Side-chain swaps in a nanobody against a Thalassoglobus PilZ domain protein

The starting design is a nanobody (VHH) that meets its target, a PilZ domain-containing protein from Thalassoglobus, with all three CDR loops and part of its framework. The structures are models, so every effect on binding is a prediction, not a measurement.

Target sequence: MSSSSKSTSETSTPVCRRKGERSPLPVEVKILVAERAISGIVRDVTMDTKGGGHAIGISLMHFEPLSVDSEYVCQTVTQVKQLPGEFKVQVRWCRYFEDEAFVSGGIIQ

Starting design: QVQLQESGGGLVQPGGSLRLSCAASGTGYRLLAAGWYRQAPGKERELVASILLDDMTAYAESVEGRFTISRDNVKNTLYLQMNSLKPEDTAMYYCRDIGSGSWGQGTQVTVSS

The two are predicted to dock like this:
Amino acid sequence: MSSSSKSTSETSTPVCRRKGERSPLPVEVKILVAERAISGIVRDVTMDTKGGGHAIGISLMHFEPLSVDSEYVCQTVTQVKQLPGEFKVQVRWCRYFEDEAFVSGGIIQ
Amino acid sequence: QVQLQESGGGLVQPGGSLRLSCAASGTGYRLLAAGWYRQAPGKERELVASILLDDMTAYAESVEGRFTISRDNVKNTLYLQMNSLKPEDTAMYYCRDIGSGSWGQGTQVTVSS
């Protein structure tokens, strides 16, 4: 379904870059940056459809920029079955959203 | 700094409905990532539903299909529509602004026959 109000810009980001099924997963996380933690929220995870049923990709909303190609330790605030209580994300992209919010996508290591 | 005020809780019979509201106030503030959490006696606070500025939403499995989170960006207010309520939904419900880390004071929902 395309929007009747205006076309989405389709030049910069493909629709679905991750393999596997995206699953919304609204869990709050702490993202460890240097010696401090910043708040974030998981938007969705991508589950590995080939084998283990474990998350391999993730997108996050967060409130300070993260560096592309860097790894960050994340800790879930609420336990969920799709993610361990602590995990590492290699950030593959990060873009400014608005009002000091950023969205990032990455690979769970 | 943001201030959050929940309302709409109460006593309801199983199968009933309630609508919770959370008004956010503060100079120039907007809820960018927000959610409803709940805490039953003797249990840890758990996420119920969340909503992002682009209206991506997600729900705990226990409430999916029964609860709907929404917001009004003009009023800067977060809502939780709760249908088909069960005794297991009895809890204090809290609004949270994830960006600032602020919590409301909570509104009690009690579902009993």

Numbering runs sequentially along each chain, not by an antibody scheme. In CDR1, R30 forms salt bridges with target E98 and D99, and L32 lies against target F63 and D99. In CDR2, L52 covers target I41, R43 and M61, L53 meets target F97 and E98, D54 pairs with target R43, and M56 leans on that same arginine. The binder's L47 and A58 rest on target P26, and its E61 pairs with target K81. Framework Y37 and CDR3 residues R96 and I98 gather around target E28. All swaps are in the binder, and this design is the first running best.

1. Problem: What does R96Y, in CDR3, do?

Solution: Predicted affinity falls. Arginine forms a salt bridge with target E28, despite the like charge of target K30 nearby. With tyrosine, the binder cannot be placed reliably, so losing the charge pair is only a likely explanation.

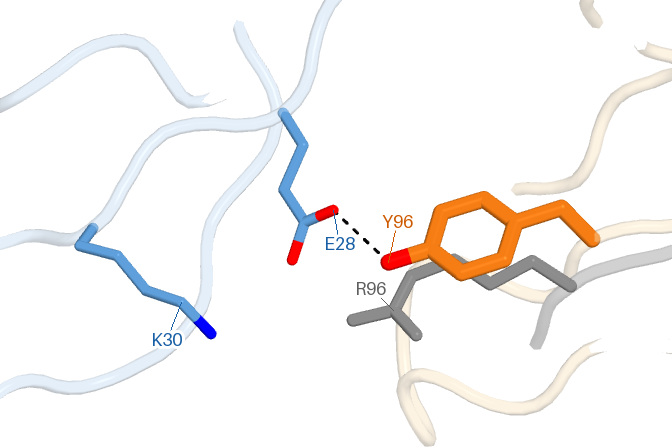
R96Y near target E28 and K30, with the old side chain gray, the new one orange and target residues blue. These views use one predicted model apiece and draw its polar contacts as dashes; the description keeps to bonds found in a majority of the models.

2. Problem: How does R96Q/I98T, a pair of CDR3 swaps, fare?

Solution: It ranks far lower, and the binder's placement is again uncertain. Glutamine removes the charge facing target E28, while threonine puts a smaller, polar group where isoleucine touched target E28 and I41. Either could contribute.

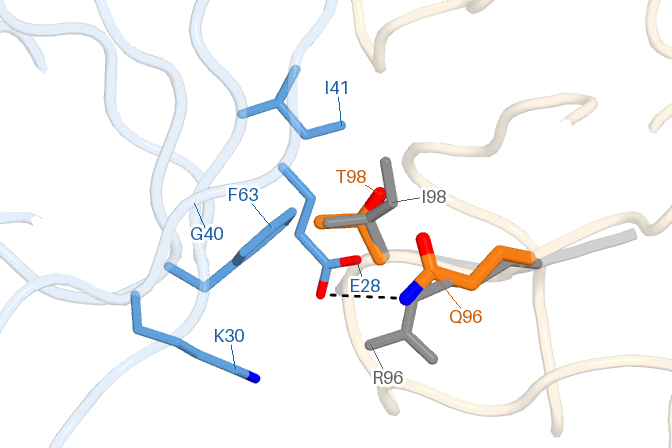
R96Q/I98T with target E28, K30, G40, I41 and F63.

3. Problem: What follows from R30H in CDR1?

Solution: The design ranks about level, so R30 stays. Histidine gives up the salt bridges to target E98 and D99 and finds no lasting partner. These bridges seem to add little, perhaps because water competes for the charges.

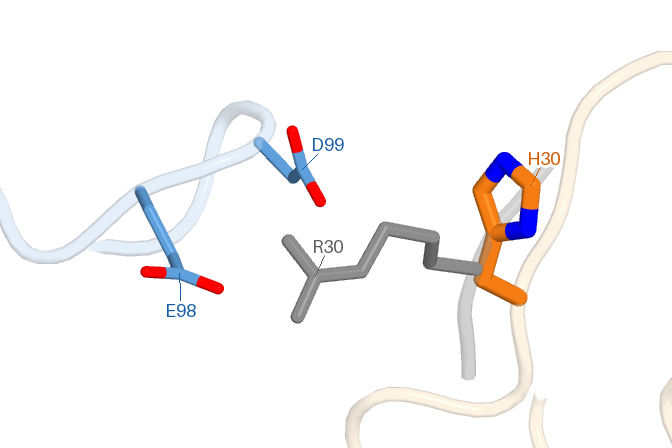
R30H beside target E98 and D99.

4. Problem: What happens with D54E in CDR2?

Solution: Predicted affinity rises sharply, making this the running best. Aspartate paired with target R43 and touched F97, yet the longer glutamate holds no consistent contact. Elsewhere, binder L47, L53 and M56 gain target T78, M61 and P26 respectively, while binder L32 loses target F63 and D99, and L53 loses target E98. The benefit may come from this resettling, since glutamate's own contacts do not explain it.

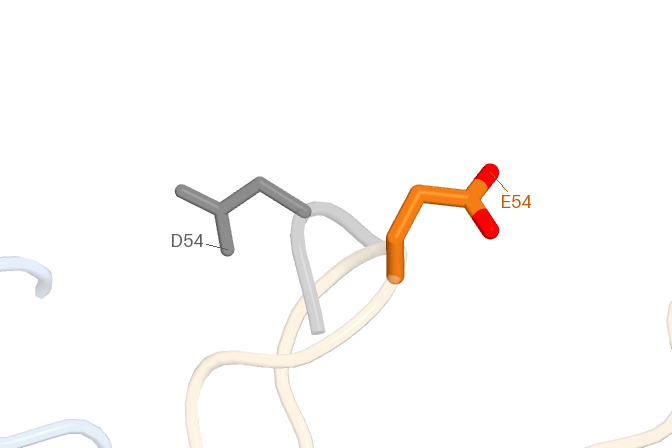
D54E, with the old binder overlaid on the new pose and no target residue near enough to draw.

5. Problem: How does G99R in CDR3 compare?

Solution: Predicted binding is essentially unchanged, and the swap is not kept. Glycine only grazes target F63, whereas arginine lies against it and hydrogen-bonds to the backbone of target D99. Ordering a long, flexible side chain may offset those gains.

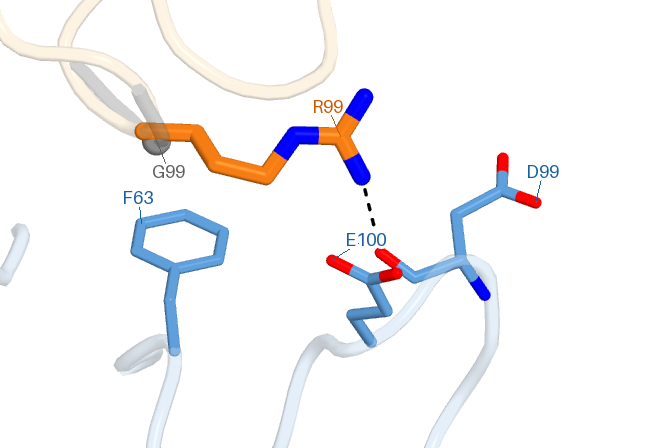
G99R among target F63, D99 and E100.

6. Problem: What does S50A do in CDR2?

Solution: This design is expected to be a much weaker binder. Serine hydrogen-bonds to the backbone of target P26, and alanine, lacking the hydroxyl, loses touch with the target. Neighboring contacts also rearrange, with binder L52 leaving P26. The hydroxyl probably helps seat this part of the interface.

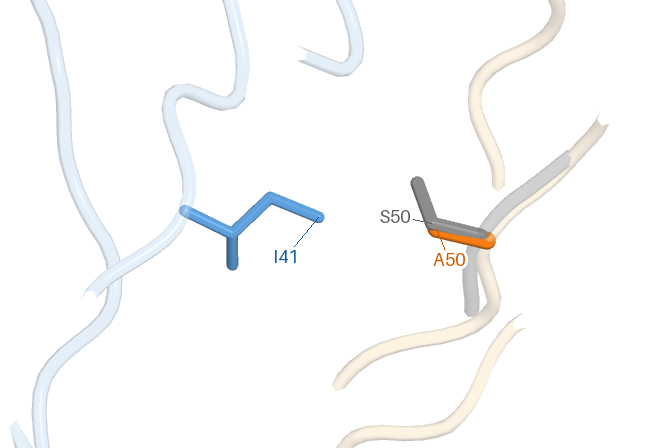
S50A near target I41, with the old binder overlaid on the new pose.

7. Problem: What is the effect of R96G in CDR3?

Solution: Predicted affinity falls steeply. Glycine can neither lie against target E28 nor pair with its charge, and binder A33, L47 and M56 each lose a contact too. The salt bridge looks like an anchor, although glycine may also loosen the loop.

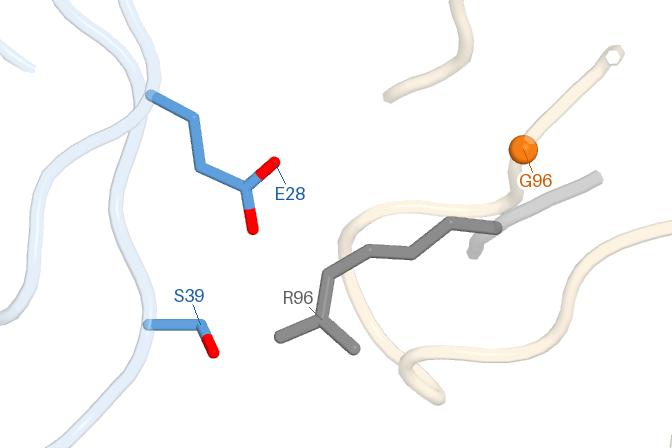
R96G with target E28 and S39.

8. Problem: How does R30H/M56V, spanning CDR1 and CDR2, fare?

Solution: It is predicted to bind worse. Histidine trades two salt bridges for simple contact with target D99. Methionine spanned target P24, P26 and R43, but the shorter valine reaches only P26. R30H was neutral on the starting design, which casts suspicion on valine without isolating it.

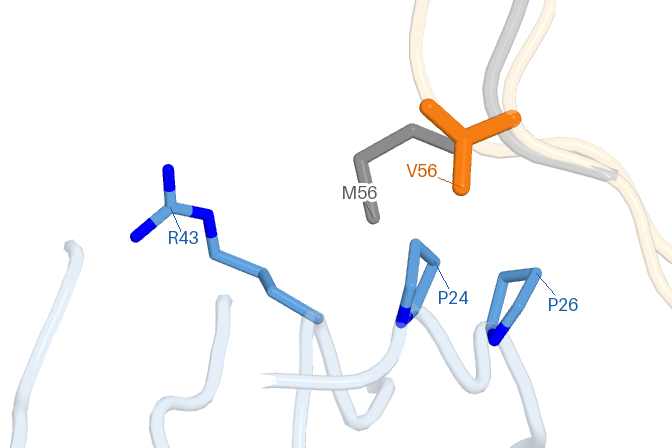
M56V with target P24, P26 and R43.

9. Problem: What about M56I in CDR2?

Solution: The swap is expected to hurt. Like valine, isoleucine keeps target P26 but loses P24 and R43, and in both designs binder L53 leaves target M61. In this setting, a short, branched side chain seems unable to match methionine's reach.

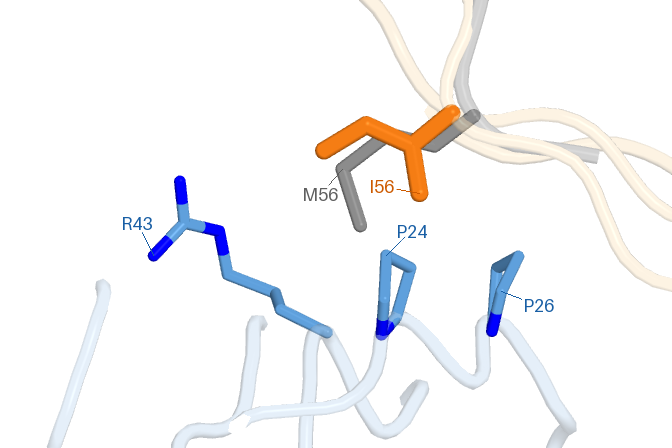
M56I with target P24, P26 and R43.

10. Problem: What comes of I98V/G99R in CDR3?

Solution: The design ranks higher and becomes the running best. Valine keeps isoleucine's contact with target E28, adds G40 and makes a backbone hydrogen bond to target S39. Arginine again engages target F63 and the D99 backbone, while binder M56 loses target P26. G99R alone was neutral, so the gain needs valine, by itself or in combination. Its smaller size may let the backbone approach the target strand.

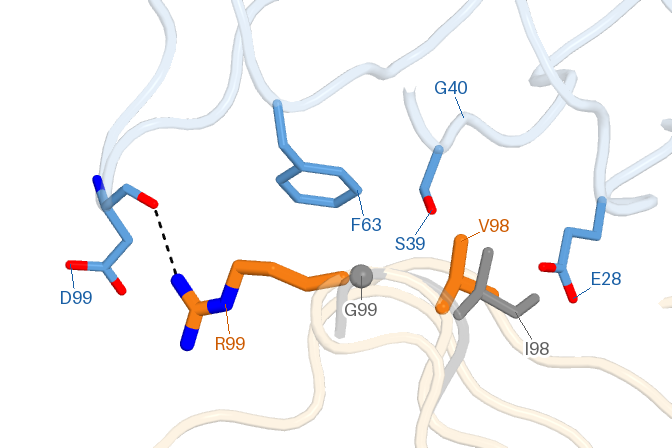
I98V/G99R with target E28, S39, G40, F63 and D99, the old binder overlaid on the new pose.

11. Problem: What does L32I do in CDR1?

Solution: Predicted affinity holds steady, and L32 stays. Leucine only brushes target F63, E98, D99 and A101. Isoleucine settles against target M61, but binder V98 loses its hydrogen bond to target S39, so the changes may cancel.

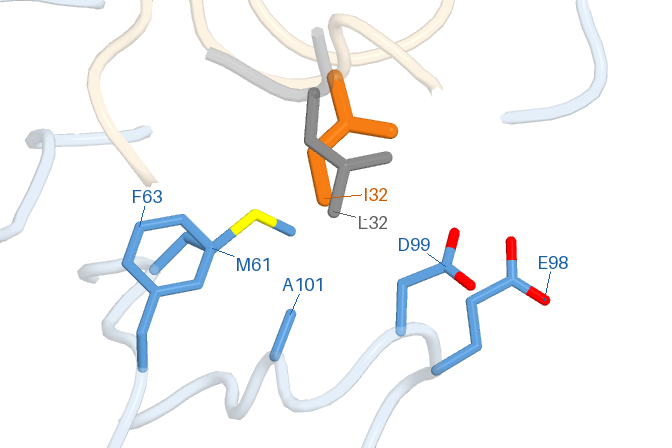
L32I among target M61, F63, E98, D99 and A101.

12. Problem: How does R96K in CDR3 compare?

Solution: The two designs rank about equally, and arginine is retained. Lysine preserves the salt bridge to target E28 and also lies against that residue. Since every design with an uncharged residue here ranked lower, positive charge appears to be what counts.

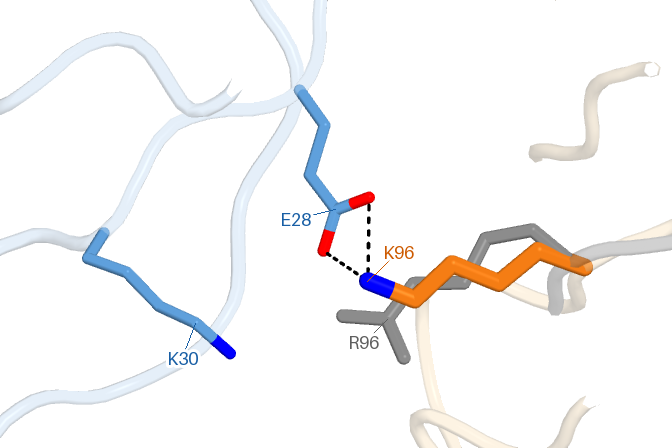
R96K near target E28 and K30.

13. Problem: What does the CDR2 swap M56I do on the present running best?

Solution: It makes little predicted difference and is not kept. Methionine now touches only target R43, and isoleucine exchanges that for P26. In design 9, methionine had a broader footprint to lose, which may explain why the same swap was costly there.

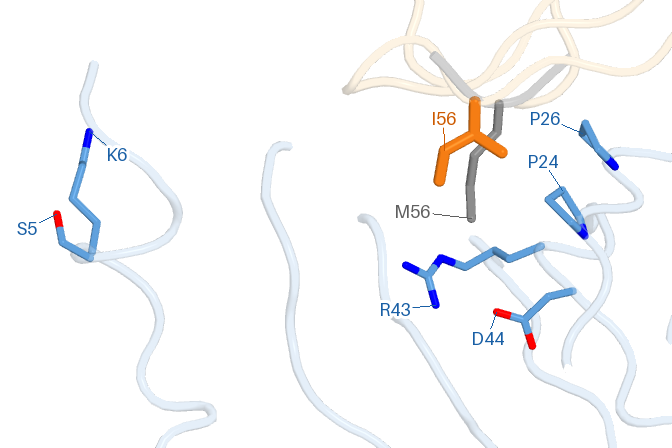
M56I with target P24, P26, R43 and D44.

14. Problem: What follows from E54N/D55H in CDR2?

Solution: The ranking hardly moves, so neither swap is carried forward. Neither position holds a lasting target contact before or after. Removing both negative charges is tolerated, suggesting that the gain from D54E did not depend on glutamate's charge.

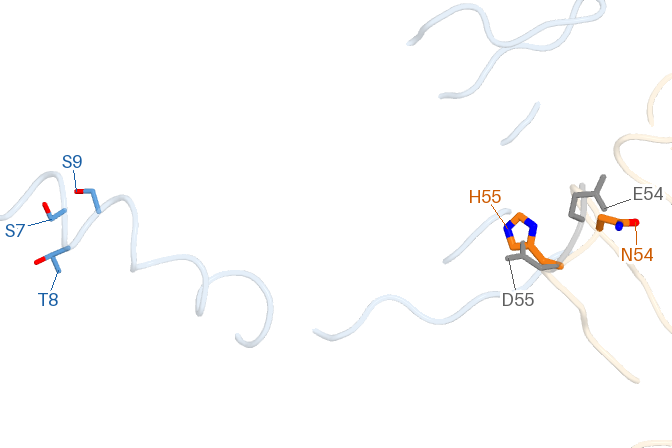
E54N/D55H near target S7, T8 and S9.

15. Problem: What is the effect of L52I in CDR2?

Solution: The design is predicted to bind better and takes over as the running best. Isoleucine keeps target I41, R43 and M61, releases P26, and the binder shifts. Binder L32, A33 and Y37 gain packing against target E98, F63 and E28 respectively, while binder R30, A33 and L47 lose target D99, I41 and T78. Branching nearer the backbone may allow a better overall fit.

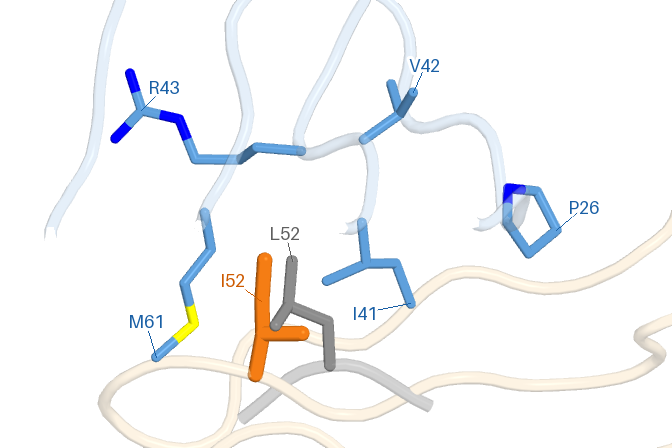
L52I with target P26, I41, V42, R43 and M61.

16. Problem: How does A58V in CDR2 fare?

Solution: It ranks lower and is dropped. Alanine touches target P24 and P26, but valine touches only P26. The three contacts gained in design 15 disappear, although others form, including the hydrogen bond from binder S50 to target P26. The extra bulk probably nudges the binder out of its preferred seat.

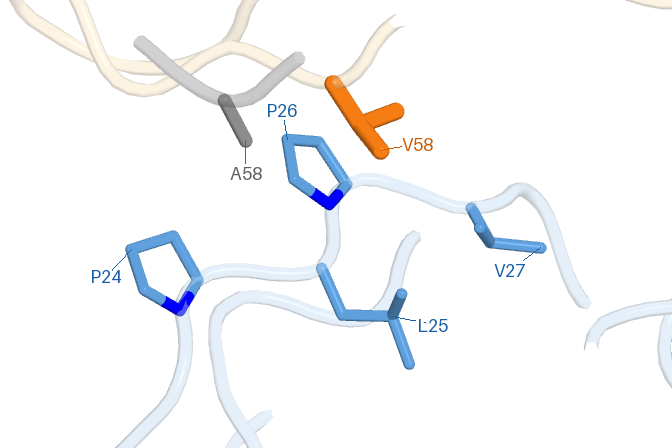
A58V beside target P24, L25, P26 and V27.

The best design overall is design 15, carrying L52I/D54E/I98V/G99R. It ranks far higher than the start, and its interface is modelled with confidence.

Final design: QVQLQESGGGLVQPGGSLRLSCAASGTGYRLLAAGWYRQAPGKERELVASIILEDMTAYAESVEGRFTISRDNVKNTLYLQMNSLKPEDTAMYYCRDVRSGSWGQGTQVTVSS

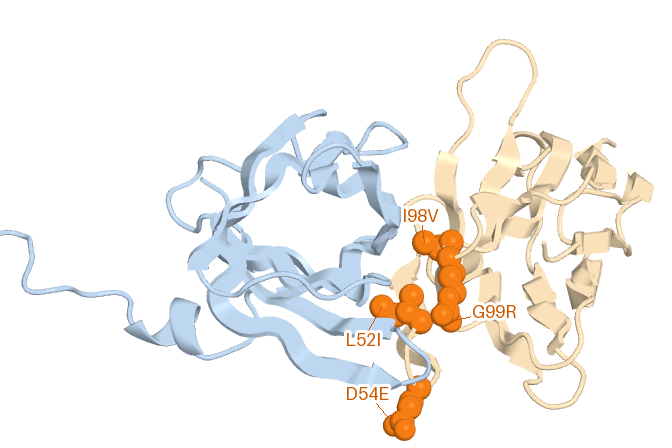
The final complex, with the target pale blue, the binder pale orange and the changed side chains as orange spheres.

The predictions favor a positive residue, arginine or lysine, at binder position 96 to meet target E28, which binder Y37 also hydrogen-bonds. They favor hydrophobic cover for the target's strands, with binder I52 over target I41, R43 and M61, and binder L53 over target M61, F97 and V103. Binder V98 fits beside target S39 and G40, paired with R99 against target F63 and D99.

Around target P24 and P26, the models prefer a small alanine at binder position 58 and serine at 50, although serine's hydrogen bond does not persist in every pose. Methionine is the safest choice tried at 56. Binder positions 30, 32 and 55 appear more forgiving, and 54 does better with glutamate than aspartate, for reasons its contacts leave unclear. The changes to avoid are removing the charge at 96, removing the hydroxyl at 50, adding bulk at 58, and shortening 56 when it spans the target's prolines and R43.